# Editing a nanobody against phospholipase A2

The starting design is a 118-residue nanobody, modelled against a helical surface and neighboring loops of phospholipase A2 from Arctia plantaginis.

Target sequence: MMNLCTKWCGAGNIADGYEDLGTEIEADMCCRDHDNCPEVIPGGETRHNLTNTVFYSRLSCHCDNTFHRCLKSADTRAANIIGNIYFNALQTKCYRKDYPILKCTKRGGWFNTKCLAYSYDTKAEQQYQWFDVKEF

Starting nanobody: QVQLQESGGGLVQPGGSLRLSCIASGRTSDLYGMGWFRQVPGKERTFVSGINLILDTTYYVNSVKGRFTISRDRAKNTVYLQMNSLKPEDTAVYYCAARDIYTNSAYWGQGTQVTVSS

Predicted structure:
């Protein structure tokens, strides 16, 4: 999981033998930028008073949103496969500083588990917390 | 492309049980999700239960938690929905659904009727 983008984009399973290797470069660049996100909480570690309880790294929502936009802009077969895996299939979360979440106000996604909208306690101090990643 | 075939629906009394099966065929290695939706006449289809084929995790709508269990047989490309303690409000057409990894396309079975009535 930690190296999914690298294995899928440049050195991995997607690029093998296909005519669209030139378009694979754009998806690979998105993956490389994402892998270089400096805002990361490795699996099992605690940062910003947040504990990442899964074995793989989780990134800031800024990095994940940038990744989302990059893959959408590339709009290649490889970019769409990677986007569907990362944002739709894997159910990962991203973190950011924001007002404390009161509740999820709208649910969605295939498994009805993804929060699409949140309500916040705008009277409290902002804090780092986990959010569901966007749908791809 | 993927084809889905449901079976196991029928008429049952309140408190009874049924087991739905859904066999997937075709390019099933491309699927990341399979599950069950249900539809009552005049209303939209609603999620019942699903399984994430990558993470091997299961999900349920609150109204069926503790009563329904989703499972799969990898070798047979089959997903099951064990429905226990059935209630009249569970009456609906139940659809097997699947979602692929490439285009996020949805695939649907033909549906199987479940009727819970005295």
């Amino acid at each position: 999981m930690m190296n999914l983008c690298t294995k899928w984009c440049g050195a991995g399973n997607i690029a093998d033998g296909y005519e669209d290797l030139g378009t694979e470069i754009e998806a690979d660049m998105c993956c490389r930028d994402h892998d270089n996100c400096p805002e990361v909480i490795p699996g099992g570690e605690t940062r910003h008073n947040l504990t990442n309880t899964v074995f793989y790294s989780r990134l800031s929502c800024h990095c994940d949103n940038t990744f989302h936009r990059c893959l959408k802009s590339a709009d290649t077969r490889a970019a769409n496969i990677i986007g569907n895996i990362y944002f739709n299939a894997l159910q990962t979360k991203c973190y950011r500083k924001d007002y404390p979440i009161l509740k999820c106000t709208k649910r969605g996604g295939w498994f009805n588990t993804k929060c699409l909208a949140y309500s916040y306690d705008t009277k409290a101090e902002q804090q780092y917390q986990w959010f569901d990643v966007k749908e791809f | 492309q993927v084809q889905l075939q449901e079976s196991g629906g029928g008429l049952v009394q309140p408190g009874g049980s049924l087991r739905l099966s859904c066999i997937a065929s075709g390019r099933t290695s491309d699927l990341y999700g399979m599950g069950w939706f249900r539809q009552v006449p005049g209303k939209e289809r609603t999620f019942v239960s699903g399984i994430n084929l990558i993470l091997d995790t299961t999900y349920y709508v609150n109204s069926v938690k503790g009563r329904f269990t989703i499972s799969r047989d990898r070798a047979k490309n089959t997903v099951y929905l064990q429905m226990n303690s059935l209630k009249p409000e569970d009456t609906a057409v139940y659809y097997c659904a699947a979602r692929d990894i490439y285009t996020n396309s949805a695939y649907w079975g033909q549906g199987t009727q479940v009727t819970v009535s005295s």

Numbering runs sequentially along each chain, not by an antibody scheme. The nanobody's F37, A97 and R99 pack against target W110, while its Y32, F47, N52 and Y59 surround target F111. Its CDR3 loop lies along the target helix bearing R77, I81 and N84.

All structures and binding effects here come from computation, and none has been measured. Every edit is on the nanobody, and each variant is compared with the baseline, the best design so far.

1. What happens with I51V and N52T in CDR2? Predicted affinity decreases sharply, and no reliable pose emerges. I51 only grazes target F111, but N52 packs against it and hydrogen-bonds to the backbone of target A89. The shorter threonine may be unable to reach that backbone.

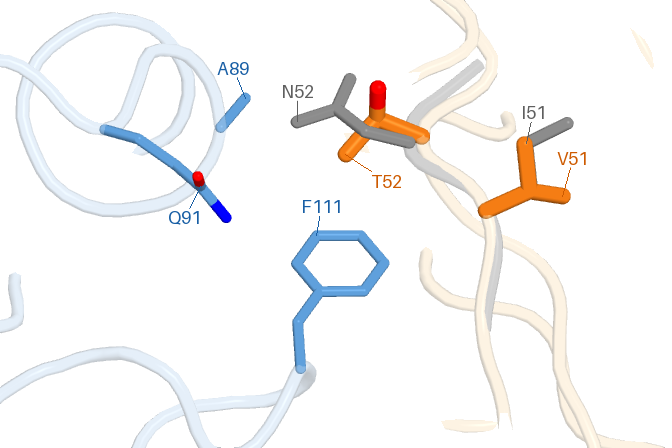
N52T and I51V are overlaid on the earlier pose near target A89, Q91 and F111, with old side chains gray, new ones orange and target residues blue. Dashes in these pictures mark polar contacts in a single prediction; only those that persist from model to model count as bonds in the text.

2. How do G50I in CDR2 and Y102D in CDR3 fare? The calculation strongly disfavors them and leaves the pose uncertain. Isoleucine adds bulk where G50 skims target F111, while aspartate replaces a ring resting on target R77 and I81. Either crowding or lost packing could be responsible.

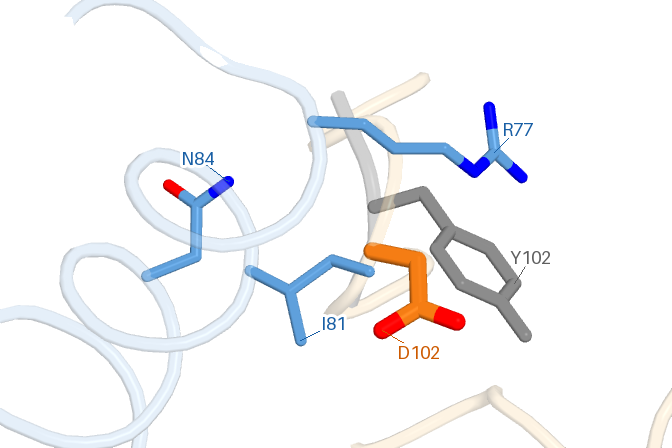
Y102D is overlaid on the earlier pose beside target R77, I81 and N84.

3. What if I51V is paired with N104S in CDR3? Predicted affinity increases, and both edits enter the baseline. N104 packs against target N84, whereas serine hydrogen-bonds to target N84 and N88, plausibly a better use of these polar neighbors. V51 still only grazes target F111, and its acceptance here casts suspicion on N52T in variant 1.

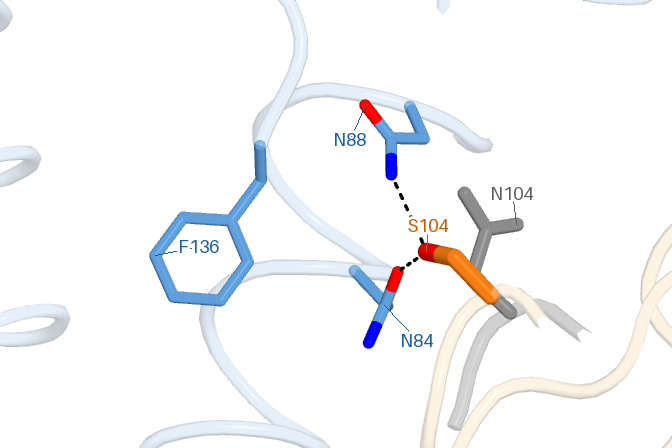
N104S appears with target N84, N88 and F136.

4. What follows from G35F in CDR1 and N52I in CDR2? The pair is heavily disfavored by the calculation, with no dependable pose. Isoleucine's side chain cannot reproduce N52's hydrogen bond to target A89. Phenylalanine may also be too large where G35 brushes target W110.

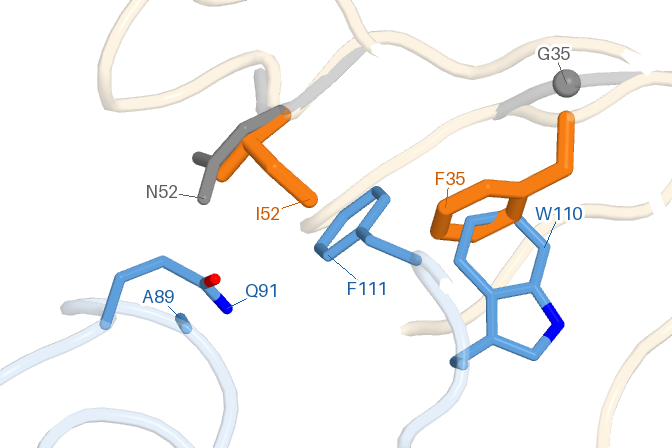
N52I and G35F are overlaid on the earlier pose near target A89, W110 and F111.

5. How does CDR1 respond to D30P and Y32N? Predicted affinity decreases steeply, and the placement becomes unreliable. D30 scarcely meets target M2, but Y32 spreads across target N88, A89 and F111. Asparagine probably cannot cover that surface, and proline may distort the loop.

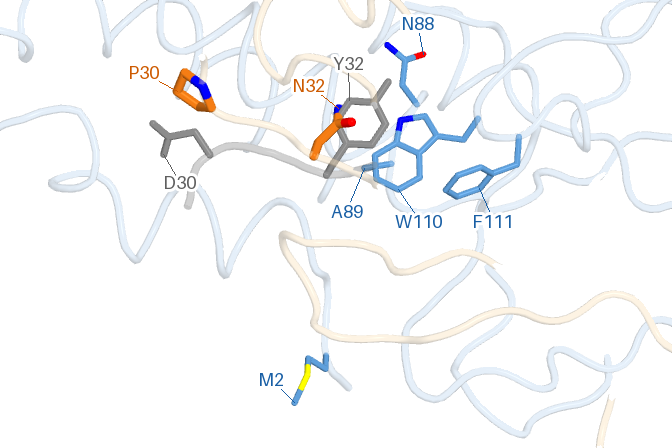
Y32N and D30P are shown with target M2, N88, A89 and F111.

6. What about D30W and Y32H at the same positions? The calculation disfavors them by a wide margin. W30 only skims target I14, G17 and Y18, while H32 keeps the packing on target A89 but loses N88 and F111. A smaller, more polar ring appears insufficient.

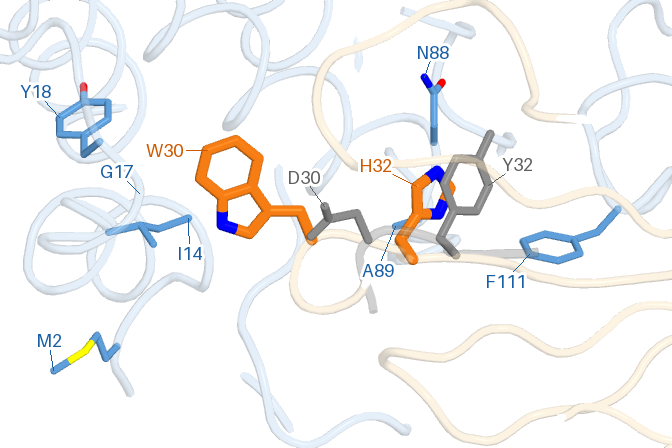
Y32H and D30W appear with target Y18, N88, A89 and F111.

7. What do R99L and Y102L do in CDR3? Predicted affinity decreases. The leucines preserve packing on target W110, R77 and I81, but the baseline Y102's hydrogen bond to target R77 and its backbone bond to target N84 disappear. Nanobody F47 also leaves target N112. Hydrophobic contact alone seems not to compensate.

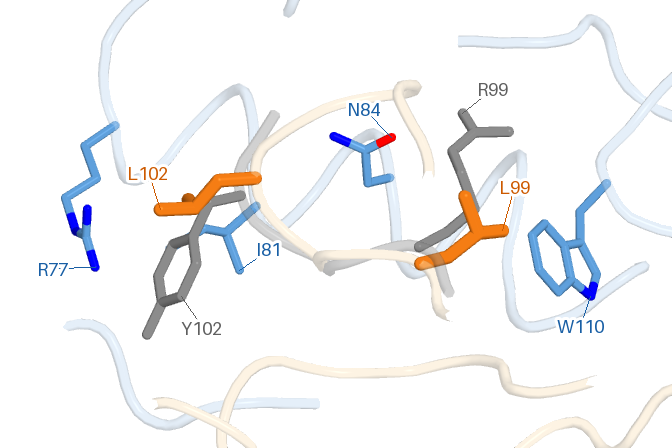
Y102L and R99L are shown with target R77, I81, N84 and W110.

8. Where do G33W in CDR1 and Y59I in CDR2 lead? They bring a large decrease in predicted affinity. W33 packs on target Q91 and F111, but I59 gives up tyrosine's packing on target F111 and T113. Nanobody F47, N52 and Y102 also lose contacts, suggesting that the new bulk shifts the interface.

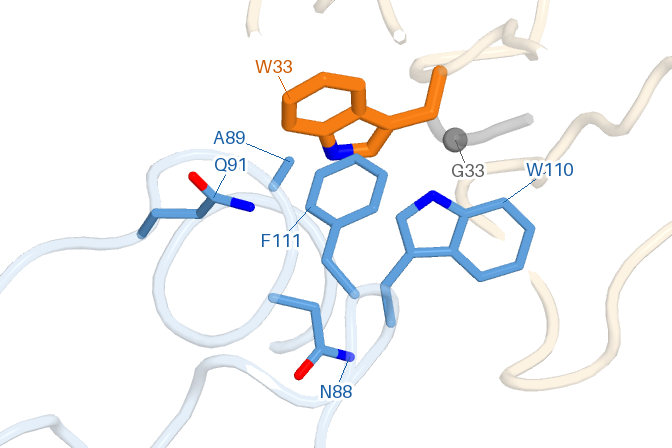
G33W appears among target A89, Q91, W110 and F111.

9. How are Y102F and S104H received in CDR3? The calculation disfavors them. F102 still rests on target R77 and I81 but loses the hydrogen bonds to R77 and N84. H104 trades serine's bonds to target N84 and N88 for packing on target F136. Losing polar contacts at both positions is a plausible cause.

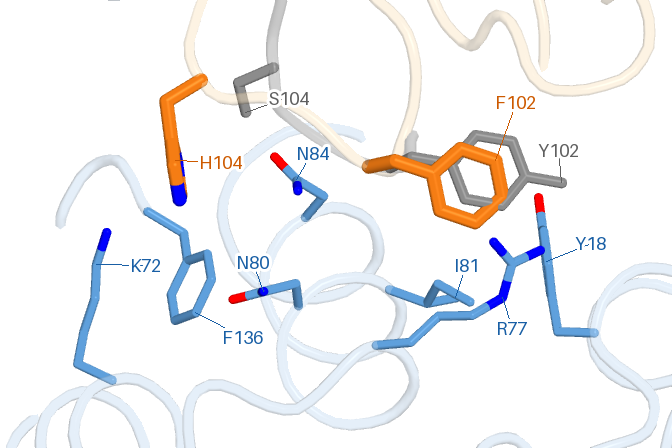
Y102F and S104H are shown with target R77, I81, N84 and F136.

10. What comes of S29A and Y32K in CDR1? Predicted affinity decreases greatly, and no convincing pose remains. S29 hardly touches target M2, so lysine is the likelier culprit: a flexible, charged chain poorly mimics a flat ring against target A89 and F111.

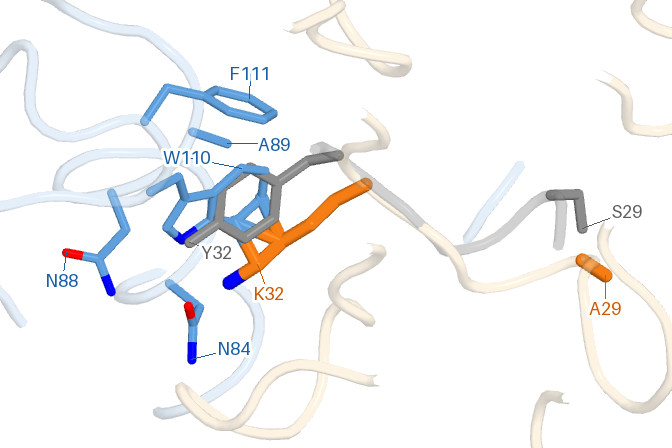
Y32K and S29A are shown with target N88, A89 and F111.

11. What is the effect of N52L in CDR2 with A98D in CDR3? The variant is strongly disfavored by the calculation, and its pose is unresolved. Leucine resembles asparagine in size but lacks the amide that bonds to target A89. Aspartate also adds charge where A98 grazes target W110, so size and polarity are not cleanly tested.

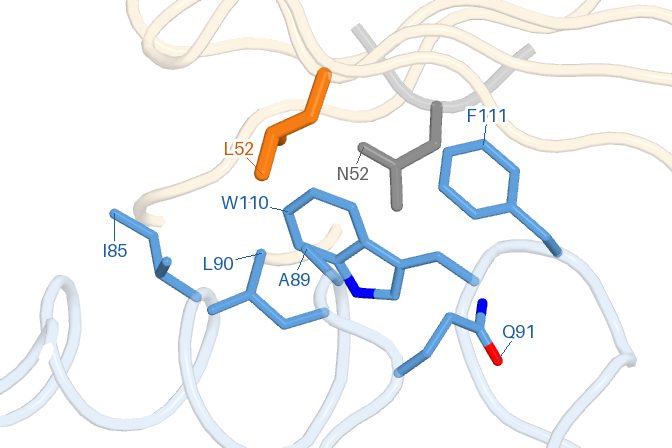
N52L appears with target A89, L90, Q91 and F111.

12. What happens with D30G in CDR1 and Y102A in CDR3? Predicted affinity is essentially unchanged, and the baseline stays. G30 makes no lasting contact. A102 still packs on target R77 and I81, and a backbone hydrogen bond to target N80 replaces the bonds to R77 and N84. Nanobody Y32 leaves target A89 but packs on N84 and bonds to N88, which may offset the losses. Tyrosine at 102 thus looks replaceable in this pairing.

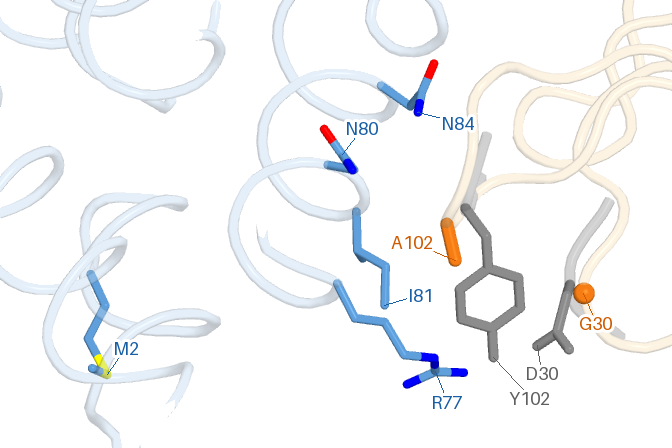
Y102A and D30G are shown with target M2, R77, N80 and I81.

13. How do Y32R and G33L fare in CDR1? A steep decrease in predicted affinity follows, without a trustworthy pose. Arginine removes the aromatic ring from target N88, A89 and F111, while leucine may crowd the spot where G33 brushes target W110 and F111.

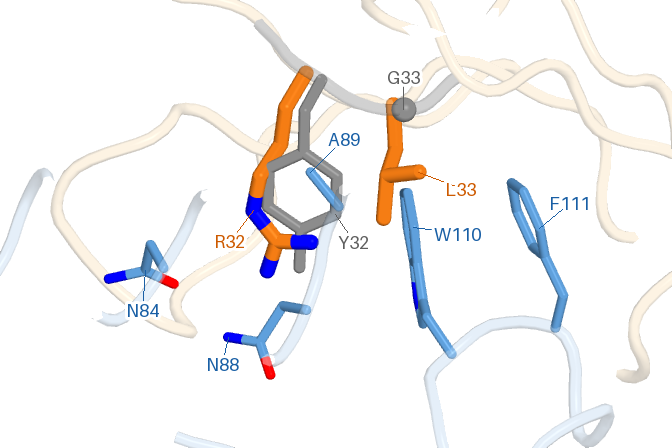
Y32R and G33L appear with target N88, A89, W110 and F111.

14. What about G35P in CDR1 and A98E in CDR3? The calculation disfavors this pair. P35 packs on target W110, E98 only grazes it, and nanobody R99 gains a salt bridge to target E135. These contacts do not explain the decrease; strain within the nanobody is one possibility.

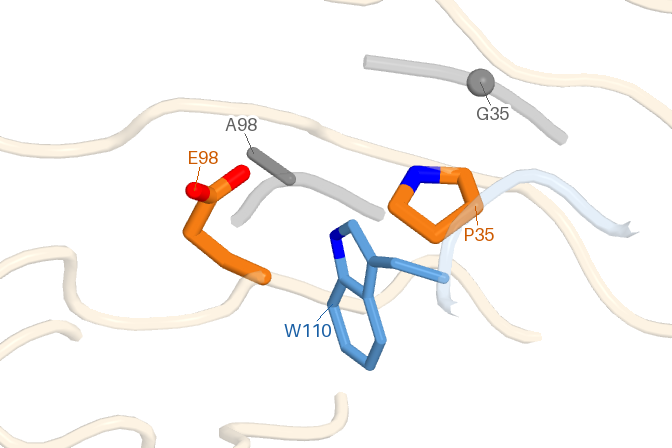
G35P and A98E are shown beside target W110.

15. What results from V51A in CDR2 and A97G in CDR3? Predicted affinity increases greatly, and both edits join the baseline. Before and after, these positions only skim target F111 and W110, respectively. The gains lie elsewhere: nanobody Y32 packs on target N84 and hydrogen-bonds to N88, and nanobody R99 bonds to target N84. Less bulk may let the loops settle closer, though neither edit can be credited alone.

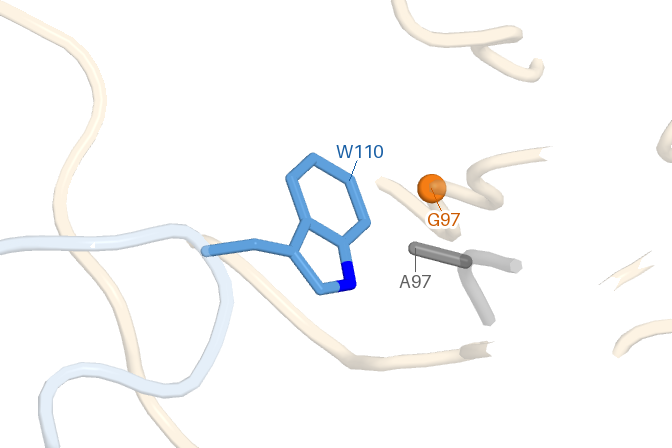
A97G appears beside target W110.

16. What do G33A in CDR1 and S104N in CDR3 do? Predicted affinity decreases sharply. A33 packs on target W110 and F111. N104 packs on target N84, whereas serine in this baseline only brushes target K72 and F136. Nanobody I101 gains target I85, but nanobody Y32 loses its packing on target N84 and F111 and its bond to N88. The larger neighbors may displace the tyrosine.

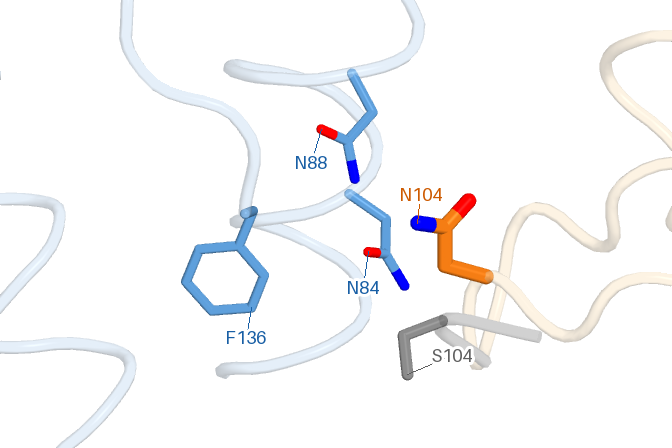
S104N is shown near target N84, N88 and F136, with the old nanobody overlaid on the new pose.

The best design is variant 15, which differs from the start by I51A, A97G and N104S. Its predicted affinity is much higher, and its interface is modelled with confidence.

Final nanobody: QVQLQESGGGLVQPGGSLRLSCIASGRTSDLYGMGWFRQVPGKERTFVSGANLILDTTYYVNSVKGRFTISRDRAKNTVYLQMNSLKPEDTAVYYCGARDIYTSSAYWGQGTQVTVSS

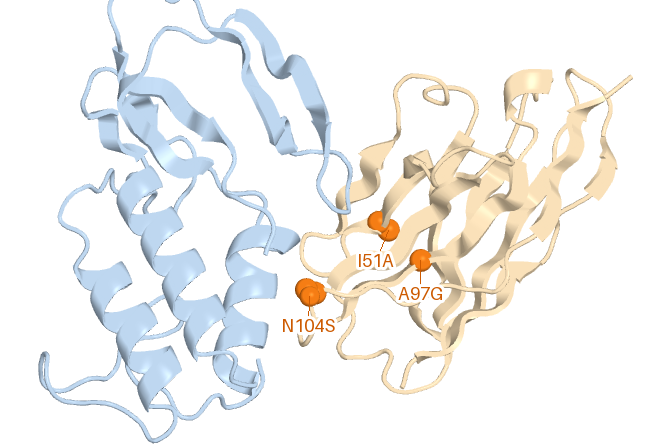
The final complex has the target in pale blue, the nanobody in pale orange and side chains that differ from the start as orange spheres.

The predictions favor enclosing the target's two aromatic loop residues. Nanobody F37, R99, A106 and W108 pack on target W110, while Y32, F47, N52 and Y59 pack on target F111. Along the helix, they favor hydrogen-bonding partners: Y32 for target N88, N52 for the target A89 backbone, Y102 for target R77, and R99 with the CDR3 backbone for target N84. Nanobody I101 and L55 add hydrophobic contact with target I81 and L90, respectively.

Tyrosine at 32 and asparagine at 52 look most worth keeping, since every variant replacing either is strongly disfavored, although each carries a second edit. Position 102 appears more adaptable. The calculation favors small residues at 51, 97 and 104, and disfavors the variants that replace glycine at 33, 35 or 50. Extra bulk beside target W110 and F111 seems best avoided, even when it adds contacts of its own.